User: How does this minibinder sit on its target, a CopC domain-containing protein from Hyphomicrobiales?

Starting design: SEEILRRAREMGVYFHTDEMTRLYFLYPAYLNAGDEARAREEFAKFRREYERYRRRKAEEERRQ

Target: MIKATSIRSILPAILASAMAASFVPATARAAEPVQLITREEAGLPAPDAAGSATRNLTRGPGIDTHGTLGTGVSGKPLRLAVKFMPSNGVPIDPASVRVIYRRQPALDVTARVKAFITAQGIEAPAVLVPPGKHVIEIEATDQEGRVGRSRMTLNVAPAQ

Structure prediction before any mutation:
């Protein structure tokens, strides 16, 4: 319901966390799930096979995705939980964190969960994902510039 | 529209062309505004622009 002239930068509605922050309190309300991936986005071609695991020879931070269940049902919120494991005690720069939906092209969906990103990880208690198999890549850089990456796969069944 | 691209660069989000980048940011803006029909239109344009890009790249590779 944004008026055509409310802000010439119509992009802040979803791309700028400021729109969400201006009305939604800093603590998320329990019943408001975030649409992490849209059905249209899930219709993009499957990811490029060249997107296999990238070896990072520098000791970047660890990214533990096991807090996120790999299965779900469309229409039912799932928890997106990622824990960062600092290397040599070097903290994560939370502004460096990227959440990438692997399709063709790959889509940067970080803005959708930015409110849930900290130096400790990502804790979005309720996200919505359409049916299908989805590869989500998490990237984080520590304060010394070392990059860590990890992928997780979500298999989401259609609603019954 | 130059402002959209500048903000995209600041966020580190860029797709293969300026048009794809602009369309990608317009899509969620219309979704959040509740204008699902317009959001779908913008995403369809984004997908078409990507397919055009891919066809160009495939043609360039065949000629190289």
């Amino acid at each position: 319901m944004i008026k055509a002239t409310s802000i010439r930068s119509i992009l802040p509605a979803i791309l700028a966390s400021a729109m969400a922050a201006s009305f939604v309190p800093a603590t998320a309300r329990a019943a408001e799930p975030v649409q992490l991936i849209t059905r249209e986005e899930a219709g993009l071609p499957a990811p490029d096979a060249a997107g296999s695991a990238t070896r990072n020879l520098t000791r970047g931070p660890g990214i533990d995705t096991h807090g996120t269940l790999g299965t779900g049902v469309s229409g039912k919120p799932l928890r997106l939980a990622v824990k960062f494991m600092p290397s040599n005690g070097v903290p994560i720069d939370p502004a460096s964190v990227r959440v990438i939906y692997r399709r063709q092209p790959a889509l940067d969906v970080t803005a959708r969960v930015k409110a849930f990103i900290t130096a400790q990880g990502i804790e979005a208690p309720a996200v919505l994902v359409p049916p299908g198999k989805h590869v989500i890549e998490i990237e984080a850089t520590d304060q010394e510039g070392r990059v860590g990456r990890s992928r997780m796969t979500l298999n989401v069944a259609p609603a019954q | 529209s130059e402002e959209i691209l500048r903000r995209a660069r600041e966020m580190g989000v860029y797709f293969h062309t300026d048009e794809m980048t602009r369309l990608y940011f317009l899509y969620p803006a219309y979704l959040n505004a509740g204008d699902e029909a317009r959001a779908r239109e913008e995403f369809a344009k984004f997908r078409r622009e990507y397919e055009r890009y891919r066809r160009r790249k495939a043609e360039e590779e065949r000629r190289q």

Advisor: The structures and binding effects described here are all computed, not measured in a laboratory. The binder's loop residue Phe15, helix 2 residue Tyr24, and helix 3 residues Phe46 and Tyr50 gather around a target loop carrying Gln104, Pro105 and Leu107. Binder Tyr27, Phe43 and Arg47 cover the target stretch from Thr38 to Leu44. Helices 1 and 2 also touch target Leu11 and Ile10, respectively. Each candidate is compared with the parent, the best design so far.

User: What do E3P and R7V do together?

Advisor: The candidate comes out far behind in the prediction. Neither helix 1 residue has a steady target contact in the parent, yet the binder can no longer be placed reliably. Proline and valine both tend to weaken helices, so either may be responsible.

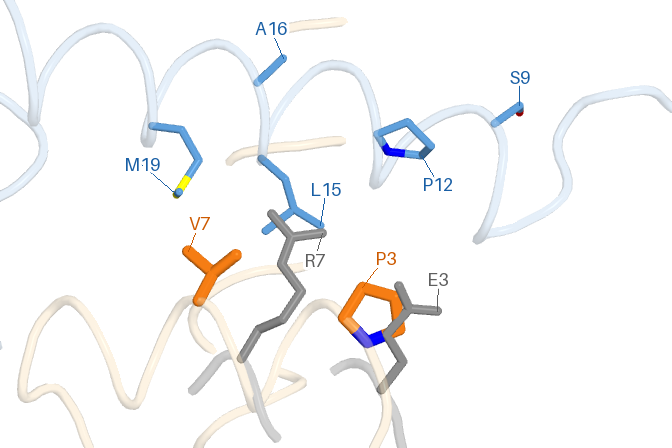
E3P and R7V, with old side chains in gray, new ones in orange, and target residues including Ser9, Pro12 and Leu15 in blue. These views use one predicted model apiece and draw its polar contacts as dashes; the description keeps to bonds found in a majority of the models.

User: What about Y24M?

Advisor: It is computed to be strongly unfavorable. Binder Tyr24 rests against target Leu107 and hydrogen-bonds to the backbone of target Asp108. Methionine has neither ring nor hydroxyl, which may explain why the pose becomes uncertain.

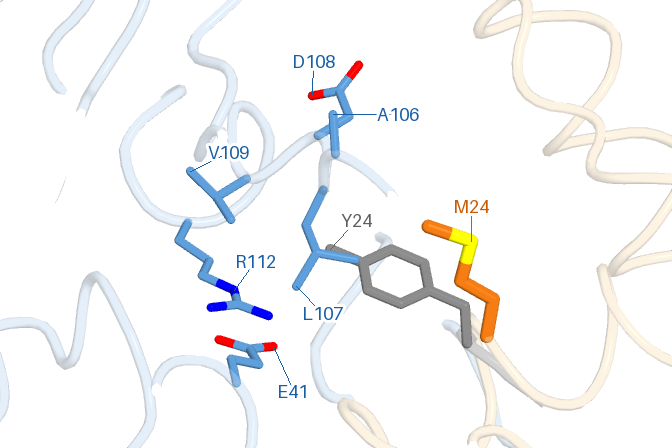
Y24M overlaid on the parent's pose, near target Leu107 and Asp108.

User: How does N32E fare?

Advisor: This one comes out behind in the prediction. Binder Asn32, in helix 2, makes no lasting target contact, and the glutamate version has no dependable pose. The contacts don't explain the loss.

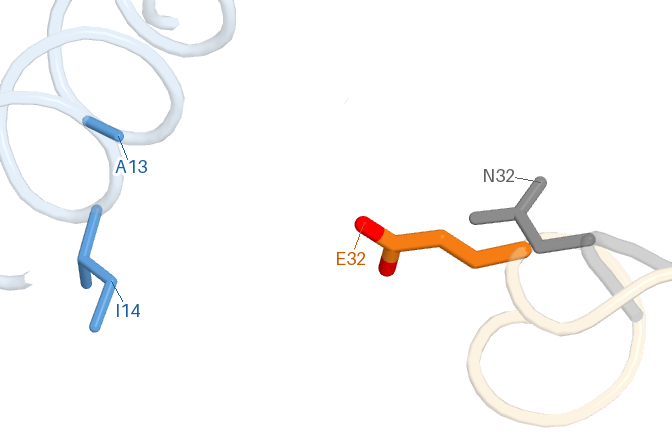
N32E with target Ala13 and Ile14.

User: And A29K?

Advisor: The mutation is computed to be very unfavorable. Binder Ala29 lies against target Ile10, and with lysine the placement is unclear. A long, charged side chain probably suits that hydrophobic contact poorly.

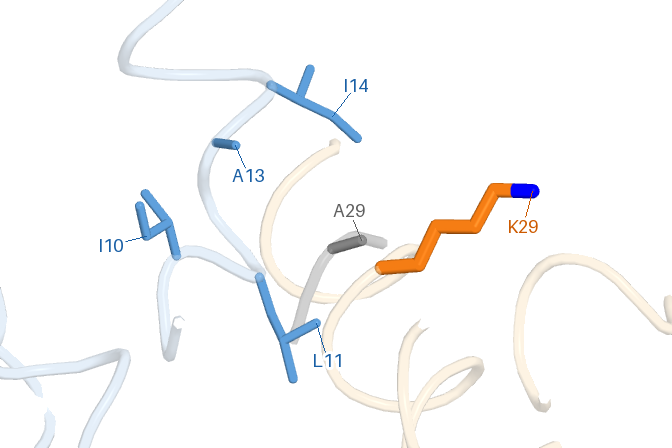
A29K near target Ile10, Leu11 and Ile14.

User: What happens with I4V?

Advisor: It comes out about level in the prediction, so the parent stays. The shorter side chain in helix 1 loses its contact with target Leu11 as the pose shifts, suggesting that this contact matters little.

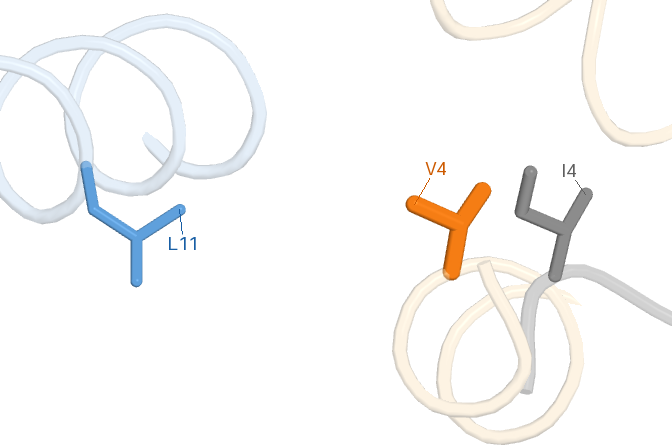
I4V beside target Leu11.

User: What does L23A do?

Advisor: L23A is computed to be favorable and is carried forward. Neither leucine nor alanine at this helix 2 position steadily touches the target. The binder settles differently, but no direct contact accounts for the gain.

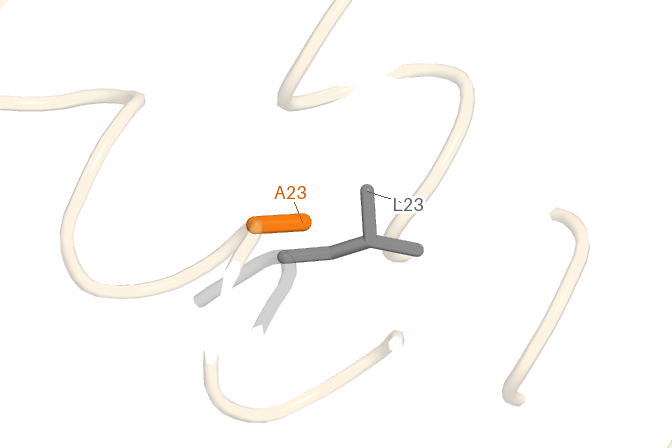
L23A, with no target residue close enough to draw.

User: How about F15N with L31R?

Advisor: The pair comes out far behind in the prediction. Binder Asn15 loses the phenylalanine's packing against target Pro105 and Leu107. Binder Leu31 only grazes target Thr38, while Arg31 puts a positive charge near target Arg112. Either change could hurt.

In the shifted pose, binder Met11 gains contacts with target Ile100 and Ala106. However, binder Val13 leaves target Asp108, and binder Tyr24 and Tyr27 lose their hydrogen bonds.

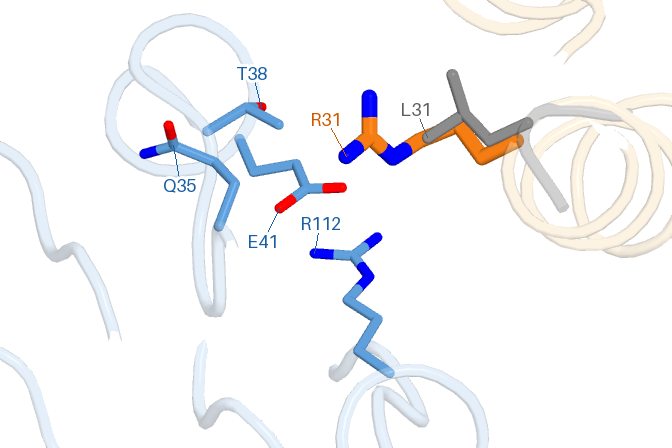
L31R near target Thr38 and Arg112, with the parent overlaid on the new pose.

User: And F43N with F46Y?

Advisor: Together they are computed to be highly unfavorable. In the parent, Phe43 lies against target Glu40, Glu41 and Leu44, and Phe46 against target Pro105 and Leu107. The candidate has no reliable placement. Removing one ring or adding a hydroxyl to the other could spoil that packing.

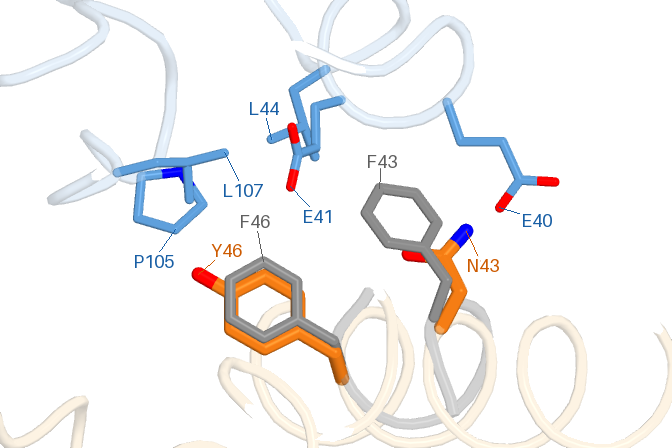
F43N and F46Y overlaid on the parent's pose, near target Leu44, Pro105 and Leu107.

User: What about L31E?

Advisor: In the prediction, it comes out far behind. Binder Leu31 just brushes target Thr38, yet glutamate leaves the pose in doubt. Both charged replacements here occur in poor candidates, so the site may disfavor charge, though only glutamate is tested alone.

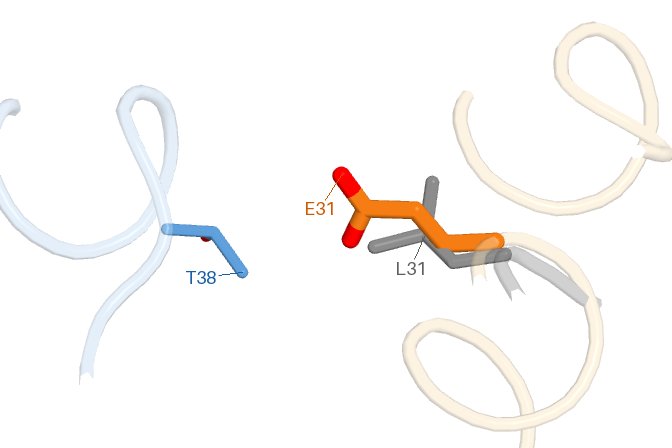
L31E overlaid on the parent's pose, beside target Thr38.

User: How does R40M compare?

Advisor: It is computed to be unfavorable. Binder Arg40 hardly reaches target Glu40, whereas methionine packs against it in a shifted pose. That packing may not make up for losing a positive charge near an acidic patch.

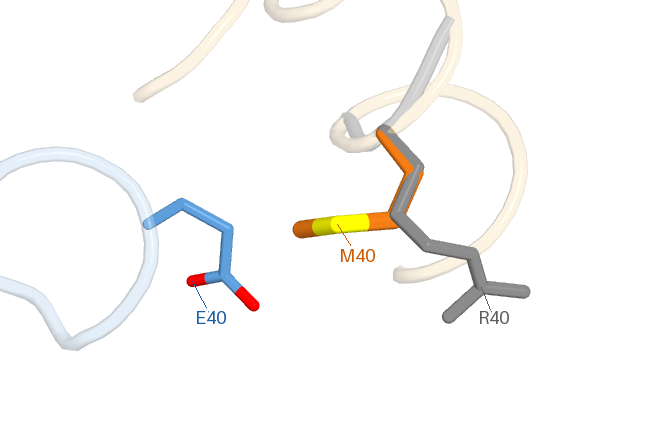
R40M beside target Glu40, with the parent overlaid on the new pose.

User: What do F15Q and Y27F do?

Advisor: This candidate comes out far behind in the prediction, and its pose cannot be trusted. It lacks the binder Phe15 ring that covers target Pro105 and Leu107, and the binder Tyr27 hydroxyl that bonds to target Thr38. The two effects cannot be separated.

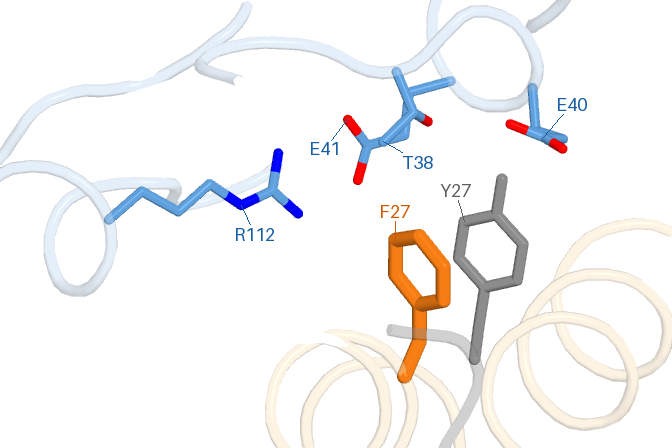
Y27F near target Thr38 and Glu41.

User: And P28E with A58E?

Advisor: The pair comes out ahead in the prediction, and both join L23A in the parent. Binder Pro28 has no steady target contact, but Glu28 forms a salt bridge with target Arg112, despite the like charge of target Glu41 nearby. Removing proline may also steady helix 2. Binder position 58 stays off the interface, though neither mutation is tested alone.

As the pose shifts, binder Tyr27 hydrogen-bonds to target Glu41, binder Leu31 takes over from it in packing against target Thr38, and binder Arg40 forms a salt bridge with target Glu40. The contacts of binder Val13 and Tyr24 with target Asp108 disappear.

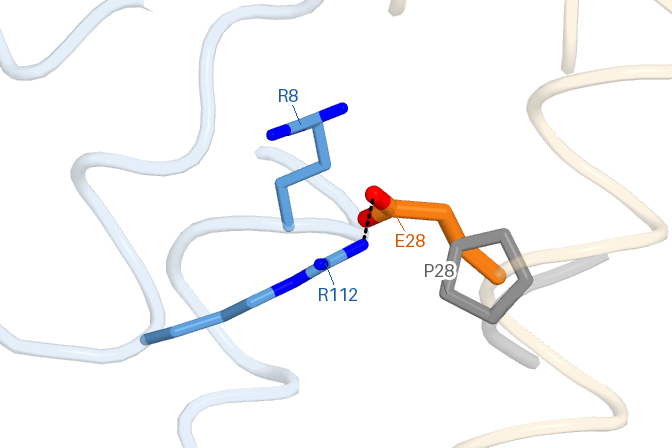
P28E with target Arg8 and Arg112, the parent overlaid on the new pose.

User: What about F25E with R47K?

Advisor: The combination is computed to be roughly neutral and is not kept. Binder position 25 has no steady target contact either way. Binder Lys47 still meets target Leu44 but lacks the arginine's hydrogen bond to the backbone of target Gly43. The binder moves, losing its Arg40 salt bridge, while its Met11 reaches target Arg102 and Glu139 and its Val13 reaches target Ile100. These changes may offset each other.

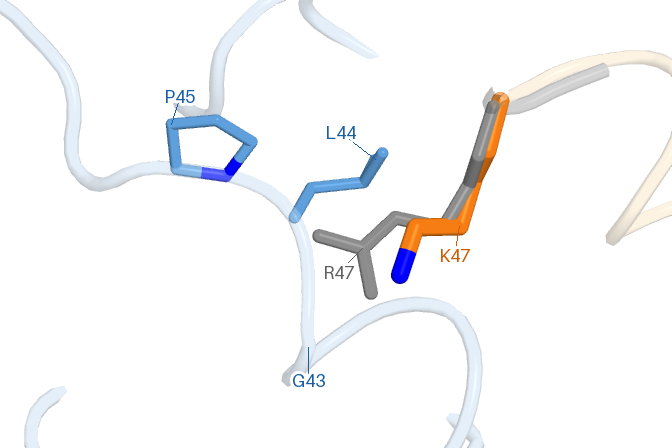
R47K near target Gly43, Leu44 and Pro45.

User: How does E36A fare?

Advisor: It comes out about even in the prediction, leaving the parent unchanged. Neither side chain at this helix 3 position holds a target contact. The pose shifts and the binder's Arg40 salt bridge opens, apparently at little cost.

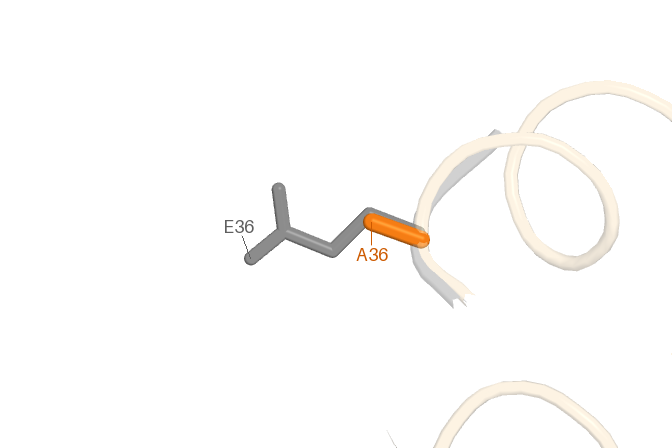
E36A, with the parent overlaid on the new pose and no target residue nearby.

User: And R7K?

Advisor: It is computed to make little difference and is left out. Lysine preserves the charge, and although the binder moves, neither residue steadily engages the target.

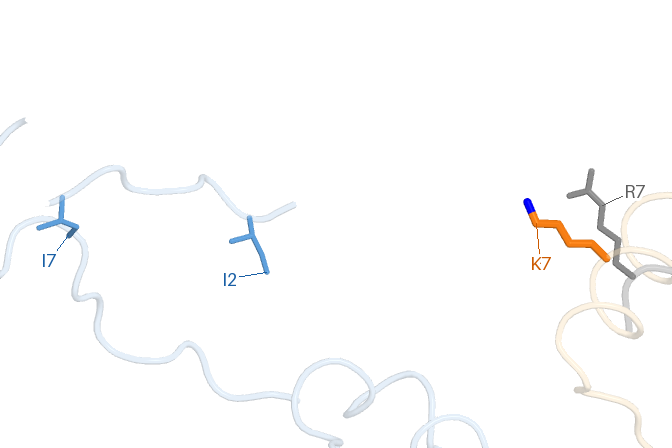
R7K with target Ile2 and Ile7.

User: What does F46M do?

Advisor: F46M is computed to be strongly unfavorable. Methionine keeps the contact with target Pro105 but loses target Leu107. In the altered pose, binder Met20 meets Pro105 while binder Phe15 leaves it, binder Leu31 leaves target Thr38, and binder Arg47 loses its hydrogen bond. The broad, rigid ring probably helps seat the whole interface.

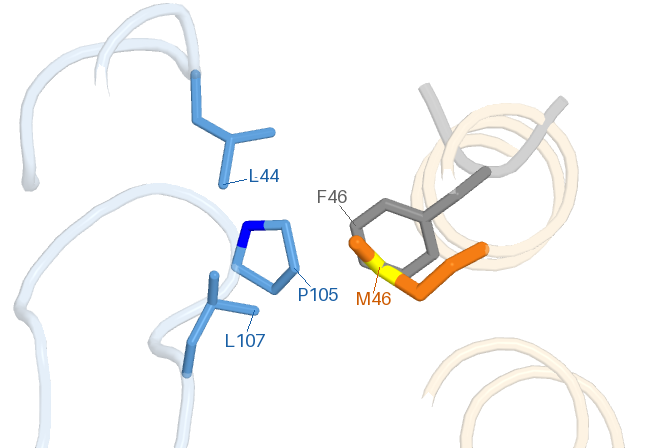
F46M near target Leu44, Pro105 and Leu107.

User: How about H16E?

Advisor: This candidate comes out ahead in the prediction and becomes the parent. The pose changes, but this binder loop position has no steady target contact before or after, so the reason is unclear.

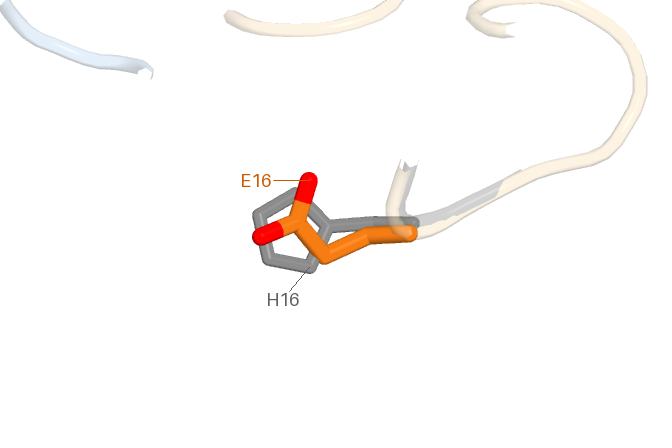
H16E, with the parent overlaid on the new pose and no target residue in range.

User: What does E36A do in this parent?

Advisor: Again it is computed to be about neutral and is not kept. The binder shifts, with neither glutamate nor alanine making a lasting target contact.

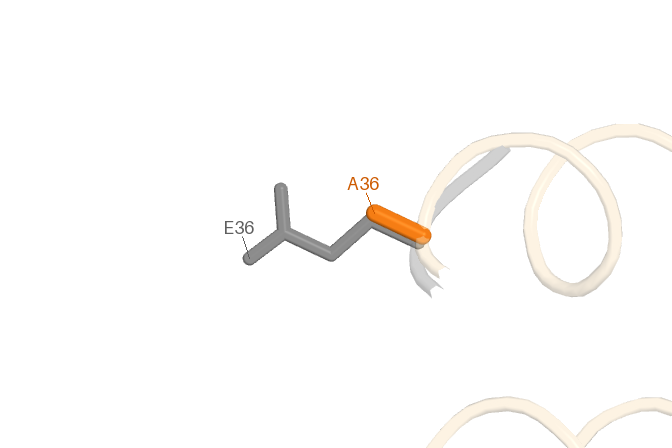
E36A, with no target residue close enough to draw.

User: Which design is best overall, and what does this target want from a binder?

Advisor: The best design carries H16E, L23A, P28E and A58E. It comes out far ahead of the start in the prediction, with a confidently modelled interface.

Final design: SEEILRRAREMGVYFETDEMTRAYFLYEAYLNAGDEARAREEFAKFRREYERYRRRKEEEERRQ

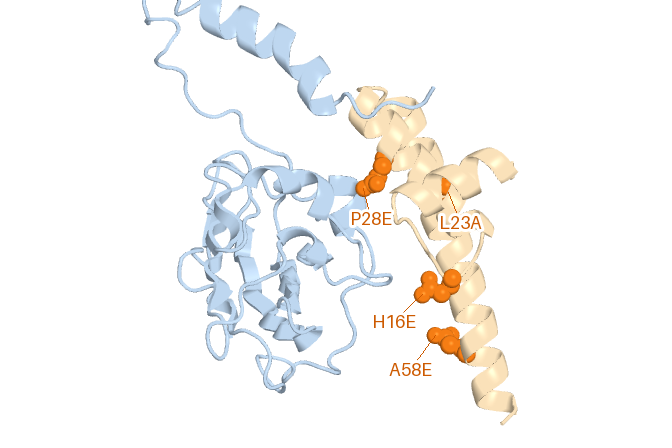
The final complex, with the target in pale blue, the binder in pale orange and the mutated side chains as orange spheres.

The predictions favor aromatic side chains over two target patches. Binder Phe15, Tyr24, Phe46 and Tyr50 surround target Gln104, Pro105 and Leu107, with single mutations supporting Tyr24 and Phe46 most directly. Binder Phe43 covers target Glu40, Glu41 and Leu44, while binder Tyr27 hydrogen-bonds to target Thr38 and Glu41.

Around these rings, they favor complementary charges: binder Glu28 facing target Arg112, and binder Arg40 near target Glu40. Binder Leu31 supplies a nonpolar contact with target Thr38, and either arginine or lysine at binder position 47 can lie along target Leu44. They also favor binder Ala23 and Glu16, for reasons the contacts don't reveal.

The predictions argue against replacing the interface rings with flexible or small polar side chains, introducing charge at binder positions 29, 31 or 32, and combining helix-weakening residues in helix 1.